# Fitting a minibinder to a phage tail assembly chaperone

We start with a helical minibinder of 91 residues, modelled against a tail assembly chaperone from an unclassified Caudoviricetes phage.

Here is the target, possibly one domain of the full protein: MTMNKTTGQFETADGTVHEGIRIMLQDKLQLERTARIKKWDVQESPFTTTAFLVWHAAKREKITELSFEEFSDQIIDATMDTEGDDSDLAQS

And here is the starting design: MSRYRRVVRRMVREIVREFRREVRRRRGYSEELARELSMAAAAEAVRAHPDYQALMAEPISPGQKLEIWLTAFVLVNKHLRRLARRLRAAA

The binder's helix 5 runs along the target, with L66, W69, L70, F73 and V74 resting on its surface and E67, K78, R81 and R82 forming salt bridges. Helix 3 sets M39 and A43 against the target's P46 and reaches its Q43 and E44 with R47. Helix 1 meets the target's tail, around D88 and L89.

Every structure and binding change you'll meet is a computed prediction, unconfirmed by measurement. Each candidate is made from the best design so far, which we'll call the parent, and compared with it. Mutations always refer to the binder.

## 1. R47E

R47E has no predicted effect on binding to the target. In the parent, R47 on helix 3 lies against the target's Q43 and E44, hydrogen-bonding to the backbone of the first and forming a salt bridge with the second. Glutamate reverses the charge and keeps only the contact with Q43. That suggests the salt bridge is worth little, as is common when water competes for the charges. We keep the parent.

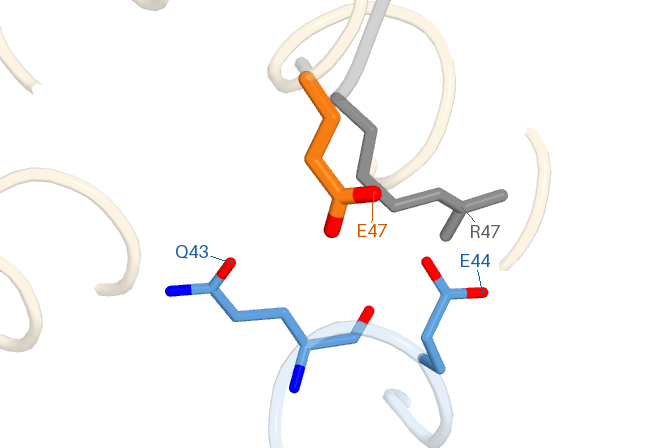
R47E beside the target's Q43 and E44, with the old side chain gray, the new one orange and target residues blue. In every panel, a dashed line is a polar contact in that particular model; the description keeps to bonds found in a majority of the models.

## 2. R13K/R17Q

For R13K/R17Q, the computed binding call is unchanged from the parent. Both positions are on helix 1. Lysine at 13 still leans on the target's L89 but loses arginine's salt bridge to D88. R17 only grazes the target's S92, and glutamine makes no lasting contact. Another charge pair looks dispensable, and neither mutation is carried forward.

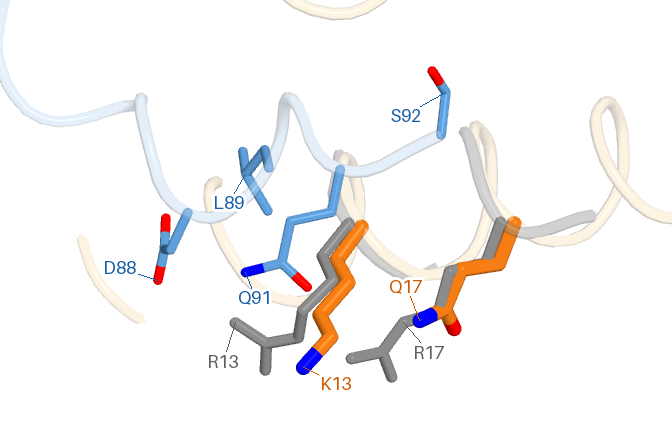
R13K/R17Q with the target's D88, L89, Q91 and S92.

## 3. R20Y

Here's what R20Y does to this binder: it leaves predicted affinity about where it is. R20, further along helix 1, donates a hydrogen bond to the backbone of the target's L89. The tyrosine finds no steady partner in this model, so that bond seems to add little. The parent stays.

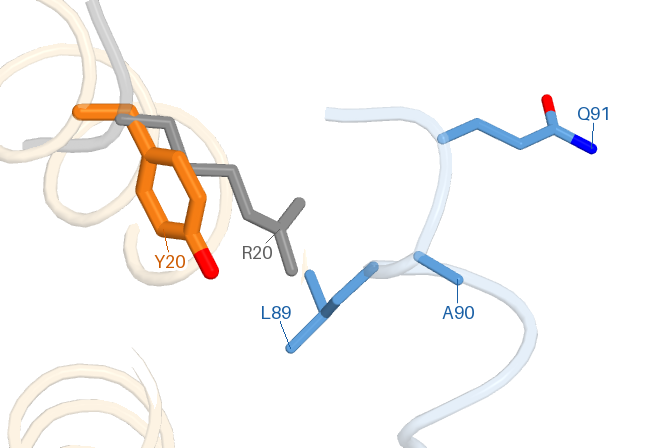
R20Y near the target's L89, A90 and Q91.

## 4. M39F/R81D

M39F/R81D is predicted to be strongly unfavorable. In the parent, the flexible M39 on helix 3 fits against the target's P46, F47 and T50. R81 on helix 5 touches the target's T79 and pairs with its D81.

The candidate has no reliable docked structure, so we can't read new contacts. A rigid ring might not fit where methionine does, and aspartate could repel the target's D81. Either or both could be responsible, and we drop the pair.

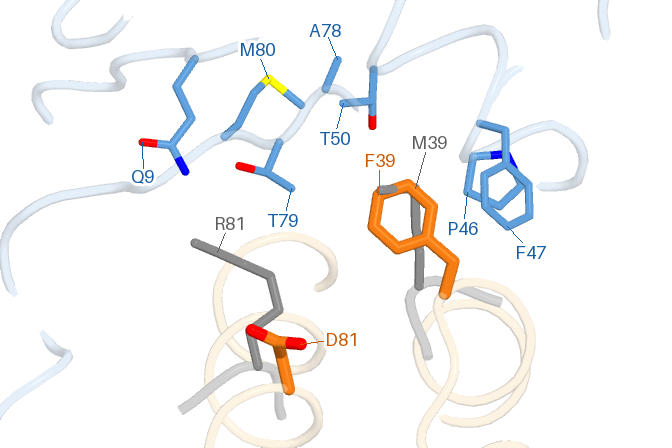
M39F/R81D with target residues including P46, F47, T50 and T79.

## 5. R47K

With R47K, modelled binding stays level with the parent. Lysine preserves the positive charge, the salt bridge to the target's E44 and the contacts with Q43 and E44. Only the hydrogen bond to the Q43 backbone goes. That fits the tolerance we saw with glutamate, and we stay with arginine.

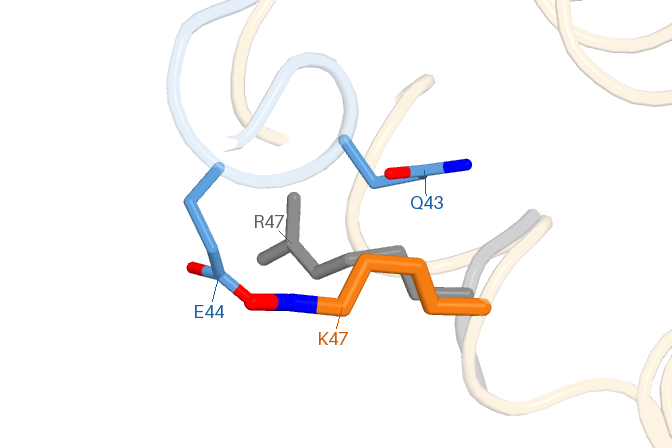
R47K next to the target's Q43 and E44.

## 6. V16L

What does V16L do? It raises predicted affinity. Valine at this helix 1 position has no steady contact with the target, while the longer leucine just reaches L89. The binder's R20 also gains a contact with the target's Q91.

The new touch is light, but it plausibly extends the nonpolar surface around the target's leucine. Leucine also suits a helix better than branched valine does. This candidate becomes the parent.

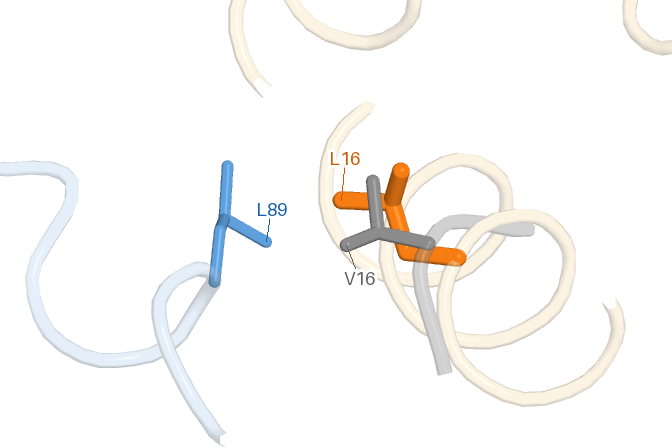
V16L and the target's L89.

## 7. G63Y/H79Y

G63Y/H79Y comes out neutral in the prediction. On helix 5, G63 makes a backbone hydrogen bond to the target's E32, and tyrosine trades it for contact with L25 and L29. Further along, H79 hydrogen-bonds to the target's D86 and touches L89 and A90. Tyrosine keeps these and adds packing against D86 and a bond to its backbone.

So extra contacts need not improve a design, although one mutation could be offsetting the other. We keep neither.

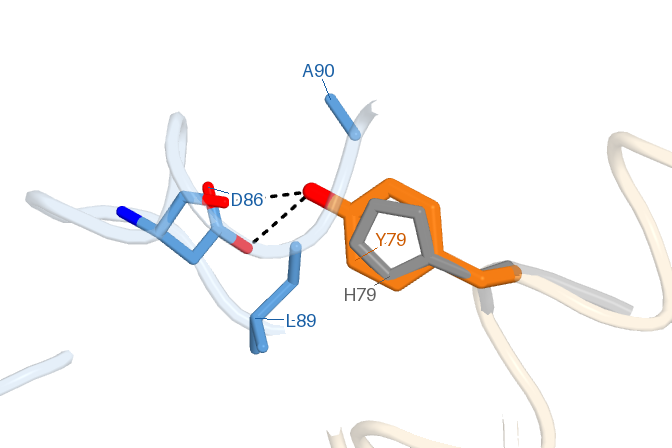
H79Y among the target's D86, L89 and A90.

## 8. R47A/F73E

For R47A/F73E, the call is much weaker predicted binding than the parent's. Alanine gives up the contacts with the target's Q43 and E44. On helix 5, F73 rests against the target's P46, and glutamate loses that contact too. The binder's R20 picks up the target's A90, evidently without making up the difference.

An aromatic face suits a proline ring far better than a carboxylate does, which makes F73E a natural suspect. But neither mutation is tested alone, so we can't divide the blame. Both are discarded.

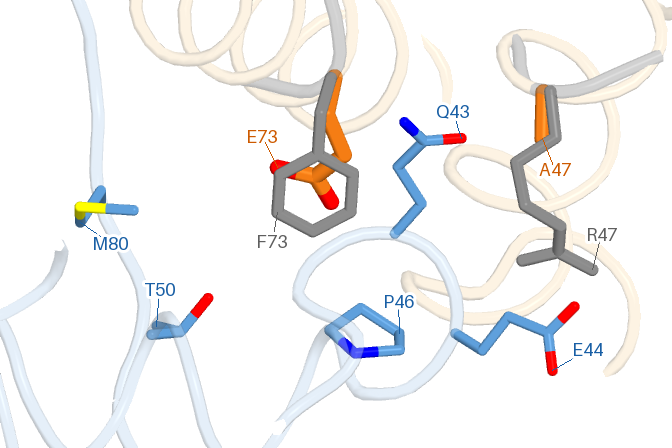
R47A/F73E with the target's Q43, E44, P46, T50 and M80.

## 9. R47H

R47H lowers this binder's predicted affinity. Histidine touches and hydrogen-bonds to the target's E44, but loses the salt bridge and all contact with Q43. Elsewhere, the binder's L16 and R20 settle against the target's L89 and A90.

The missing salt bridge is a poor explanation, since glutamate loses it without penalty on the earlier parent. What arginine, lysine and glutamate share is contact with the target's Q43, so that may be what matters. The parent stands.

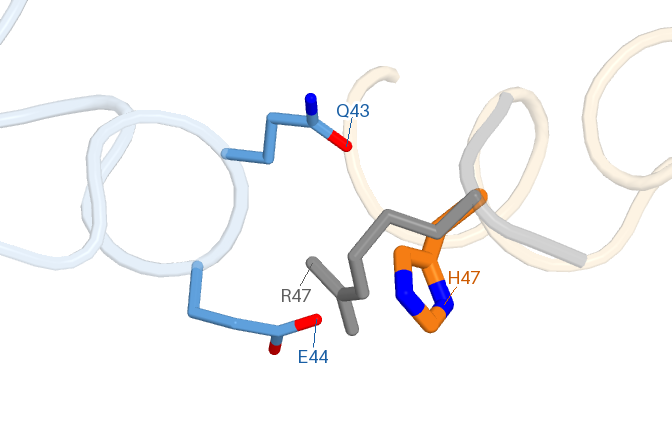
R47H alongside the target's Q43 and E44.

## 10. R5E/R20Y

R5E/R20Y is favorable, according to the prediction. Early in helix 1, R5 only brushes the target's N4, and glutamate has no stable contact in this model. Tyrosine at 20 keeps arginine's hydrogen bonds to the target backbone at L89 and Q91, keeps the contact with Q91 and adds A90. The binder's L16 now sits properly against L89.

Remember that R20Y alone is neutral with valine at 16. Perhaps leucine helps position the tail for the ring, or perhaps R5E helps by easing the crowd of positive charges on helix 1. We can't separate these ideas, and both mutations enter the new parent.

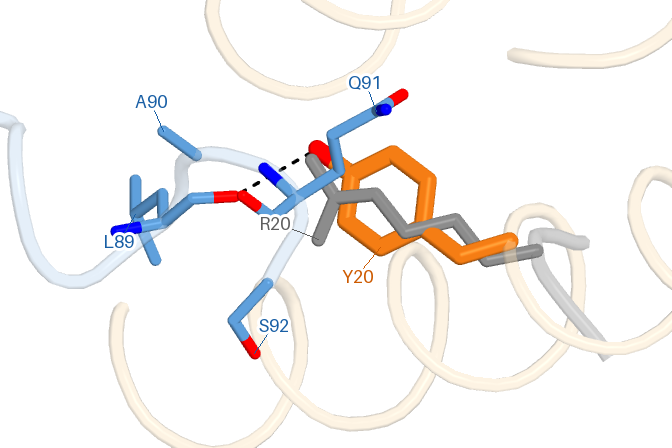
R20Y with the target's L89, A90, Q91 and S92.

## 11. Y52H

With Y52H, computed binding improves over the parent. Y52 on helix 4 hydrogen-bonds to the target's Q43, whereas the smaller histidine scarcely reaches it. The binder's R47 also loses its bond to the Q43 backbone, while W69 gains contact with the target's V42.

A smaller ring may let that nonpolar contact form, but the contacts don't fully explain the gain. We carry Y52H forward.

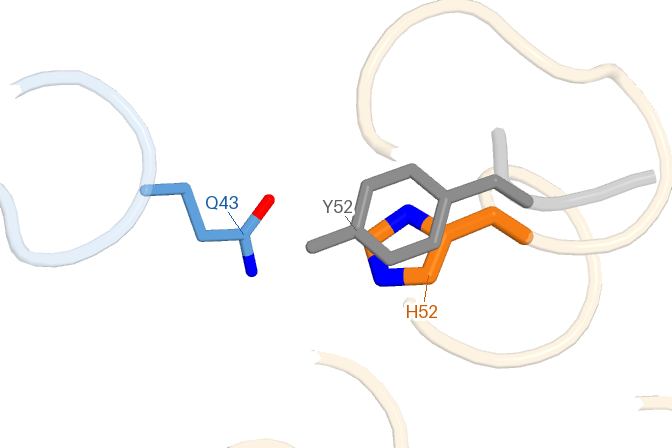
Y52H near the target's Q43.

## 12. L16E

Here's the effect of L16E: predicted affinity falls sharply. Leucine lies against the target's L89, while glutamate only skims S87. The loss spreads along helix 1. The binder's V12 leaves L89, and its R9 loses both a salt bridge to the target's D88 and a hydrogen bond to the D85 backbone.

A negative charge is a poor neighbor for a leucine on an acidic tail, and it probably displaces that segment. Together with V16L, this argues for a nonpolar side chain with enough reach. Leucine stays.

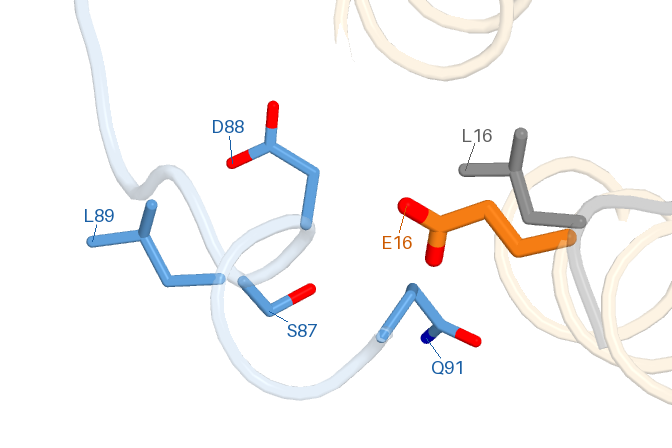
L16E with the target's S87, D88, L89 and Q91.

## 13. W69F

W69F makes no appreciable difference to modelled binding. On helix 5, phenylalanine covers the target's V42 and Q43 as tryptophan does, and the binder's R47 regains its bond to the Q43 backbone. The smaller aromatic ring appears sufficient, but offers no advantage, so the parent keeps tryptophan.

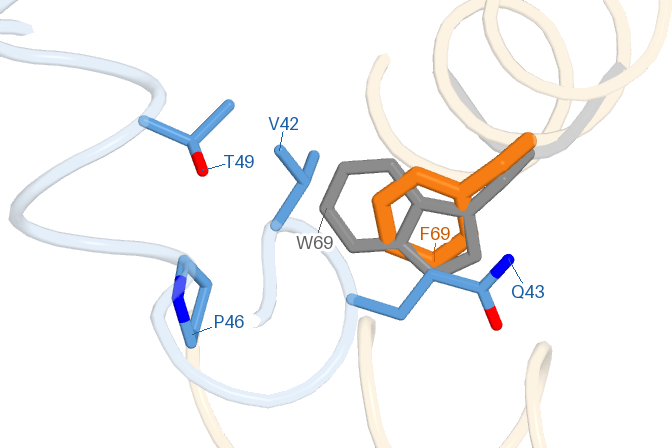
W69F beside the target's V42, Q43, P46 and T49.

## 14. R13I/V74W

For R13I/V74W, predicted binding is far weaker than the parent's. Isoleucine at 13 holds on to the target's L89 and loses the D88 salt bridge, much as lysine does. V74 on helix 5 fits against the target strand at M80, D81 and T82. Tryptophan keeps only M80 of these and reaches toward T6, K28 and L53.

Other contacts disappear: binder Y20 with target A90, binder W69 with target V42, and binder R81 with the target's M80 backbone. The bulky ring may be prying the interface apart, though this pair doesn't isolate it. We take neither mutation.

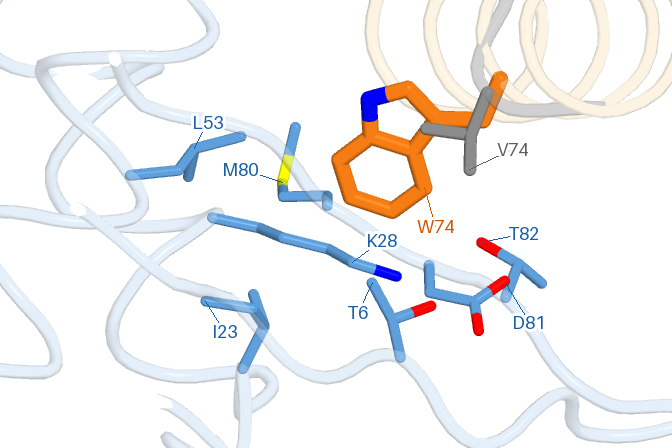
V74W among target residues including T6, K28, L53, M80, D81 and T82.

## 15. L70F

L70F is strongly unfavorable in the prediction. L70, one turn from V74 on helix 5, nestles against the target's K28 and L53. Phenylalanine keeps both and adds T6 and M80. Nearby, though, the binder's G63 loses its backbone bond to the target's E32, and its L66 comes away from L31.

The likely reading is that the ring is too bulky here and shifts the start of the helix. We keep leucine.

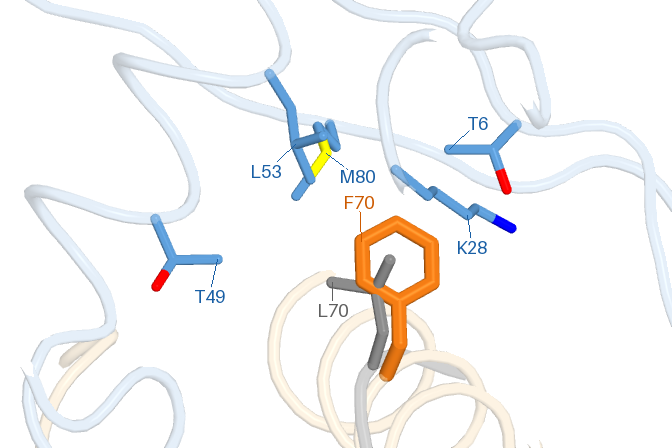
L70F with the target's T6, K28, T49, L53 and M80.

## 16. W69N

With W69N, the computed call is a large drop from the parent. Asparagine still touches the target's Q43 but loses V42, which the binder's L66 now contacts. Further along the helix, the binder's R81 and R86 lose hydrogen bonds to the target's M80 backbone and Q91.

Since phenylalanine is tolerated, this position seems to need a broad nonpolar face that a small amide can't supply. The parent is unchanged.

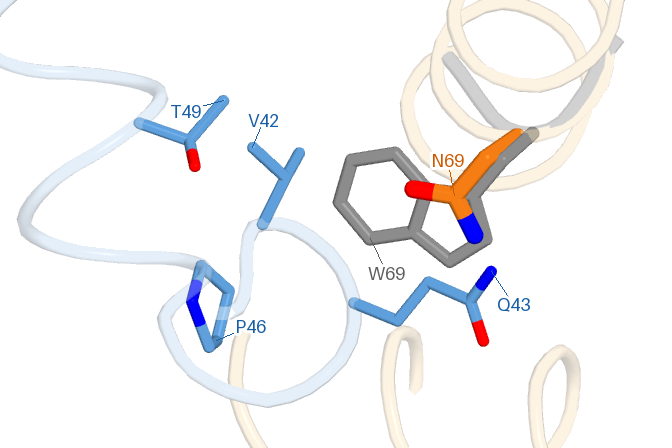
W69N beside the target's V42, Q43, P46 and T49.

## Where we end up

The best design is candidate 11, carrying R5E/V16L/R20Y/Y52H. Its predicted binding is far better than the starting design's, and its interface is modelled with confidence. In this final model, the binder's E5 also contacts the target's M1 and T2.

Its sequence is: MSRYERVVRRMVREILREFYREVRRRRGYSEELARELSMAAAAEAVRAHPDHQALMAEPISPGQKLEIWLTAFVLVNKHLRRLARRLRAAA

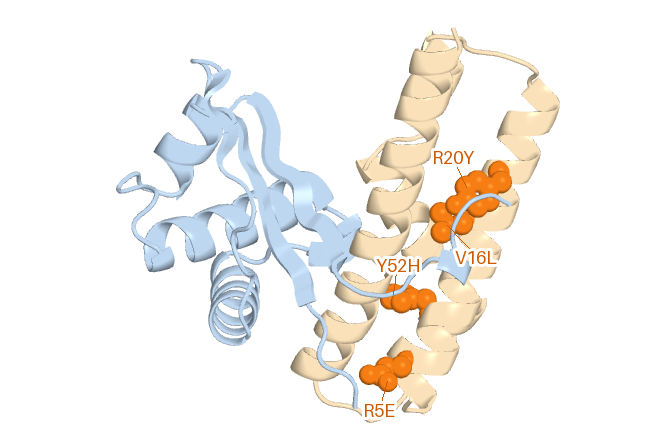
The whole final complex, with the target pale blue, the binder pale orange and side chains that differ from the start as orange spheres.

So what does this target want? The predictions favor a close-fitting helix 5, with an aromatic residue at binder position 69 over the target's V42 and Q43, and leucine at 70. They also support leaving the binder's M39, F73, V74 and R81 in place, although those are only changed in pairs.

Around the target's L89, they favor leucine at binder position 16, joined by tyrosine at 20 and glutamate at 5 as a pair. Near the target's Q43, they prefer histidine to tyrosine at 52, and a flexible side chain at 47 that keeps touching that glutamine. The salt bridges from binder positions 13 and 47 appear optional.

What they advise against is negative charge at 16, histidine at 47, a small polar residue at 69, and extra bulk at 70 and probably 74. A larger side chain can touch more of this target and still be predicted to bind it less well.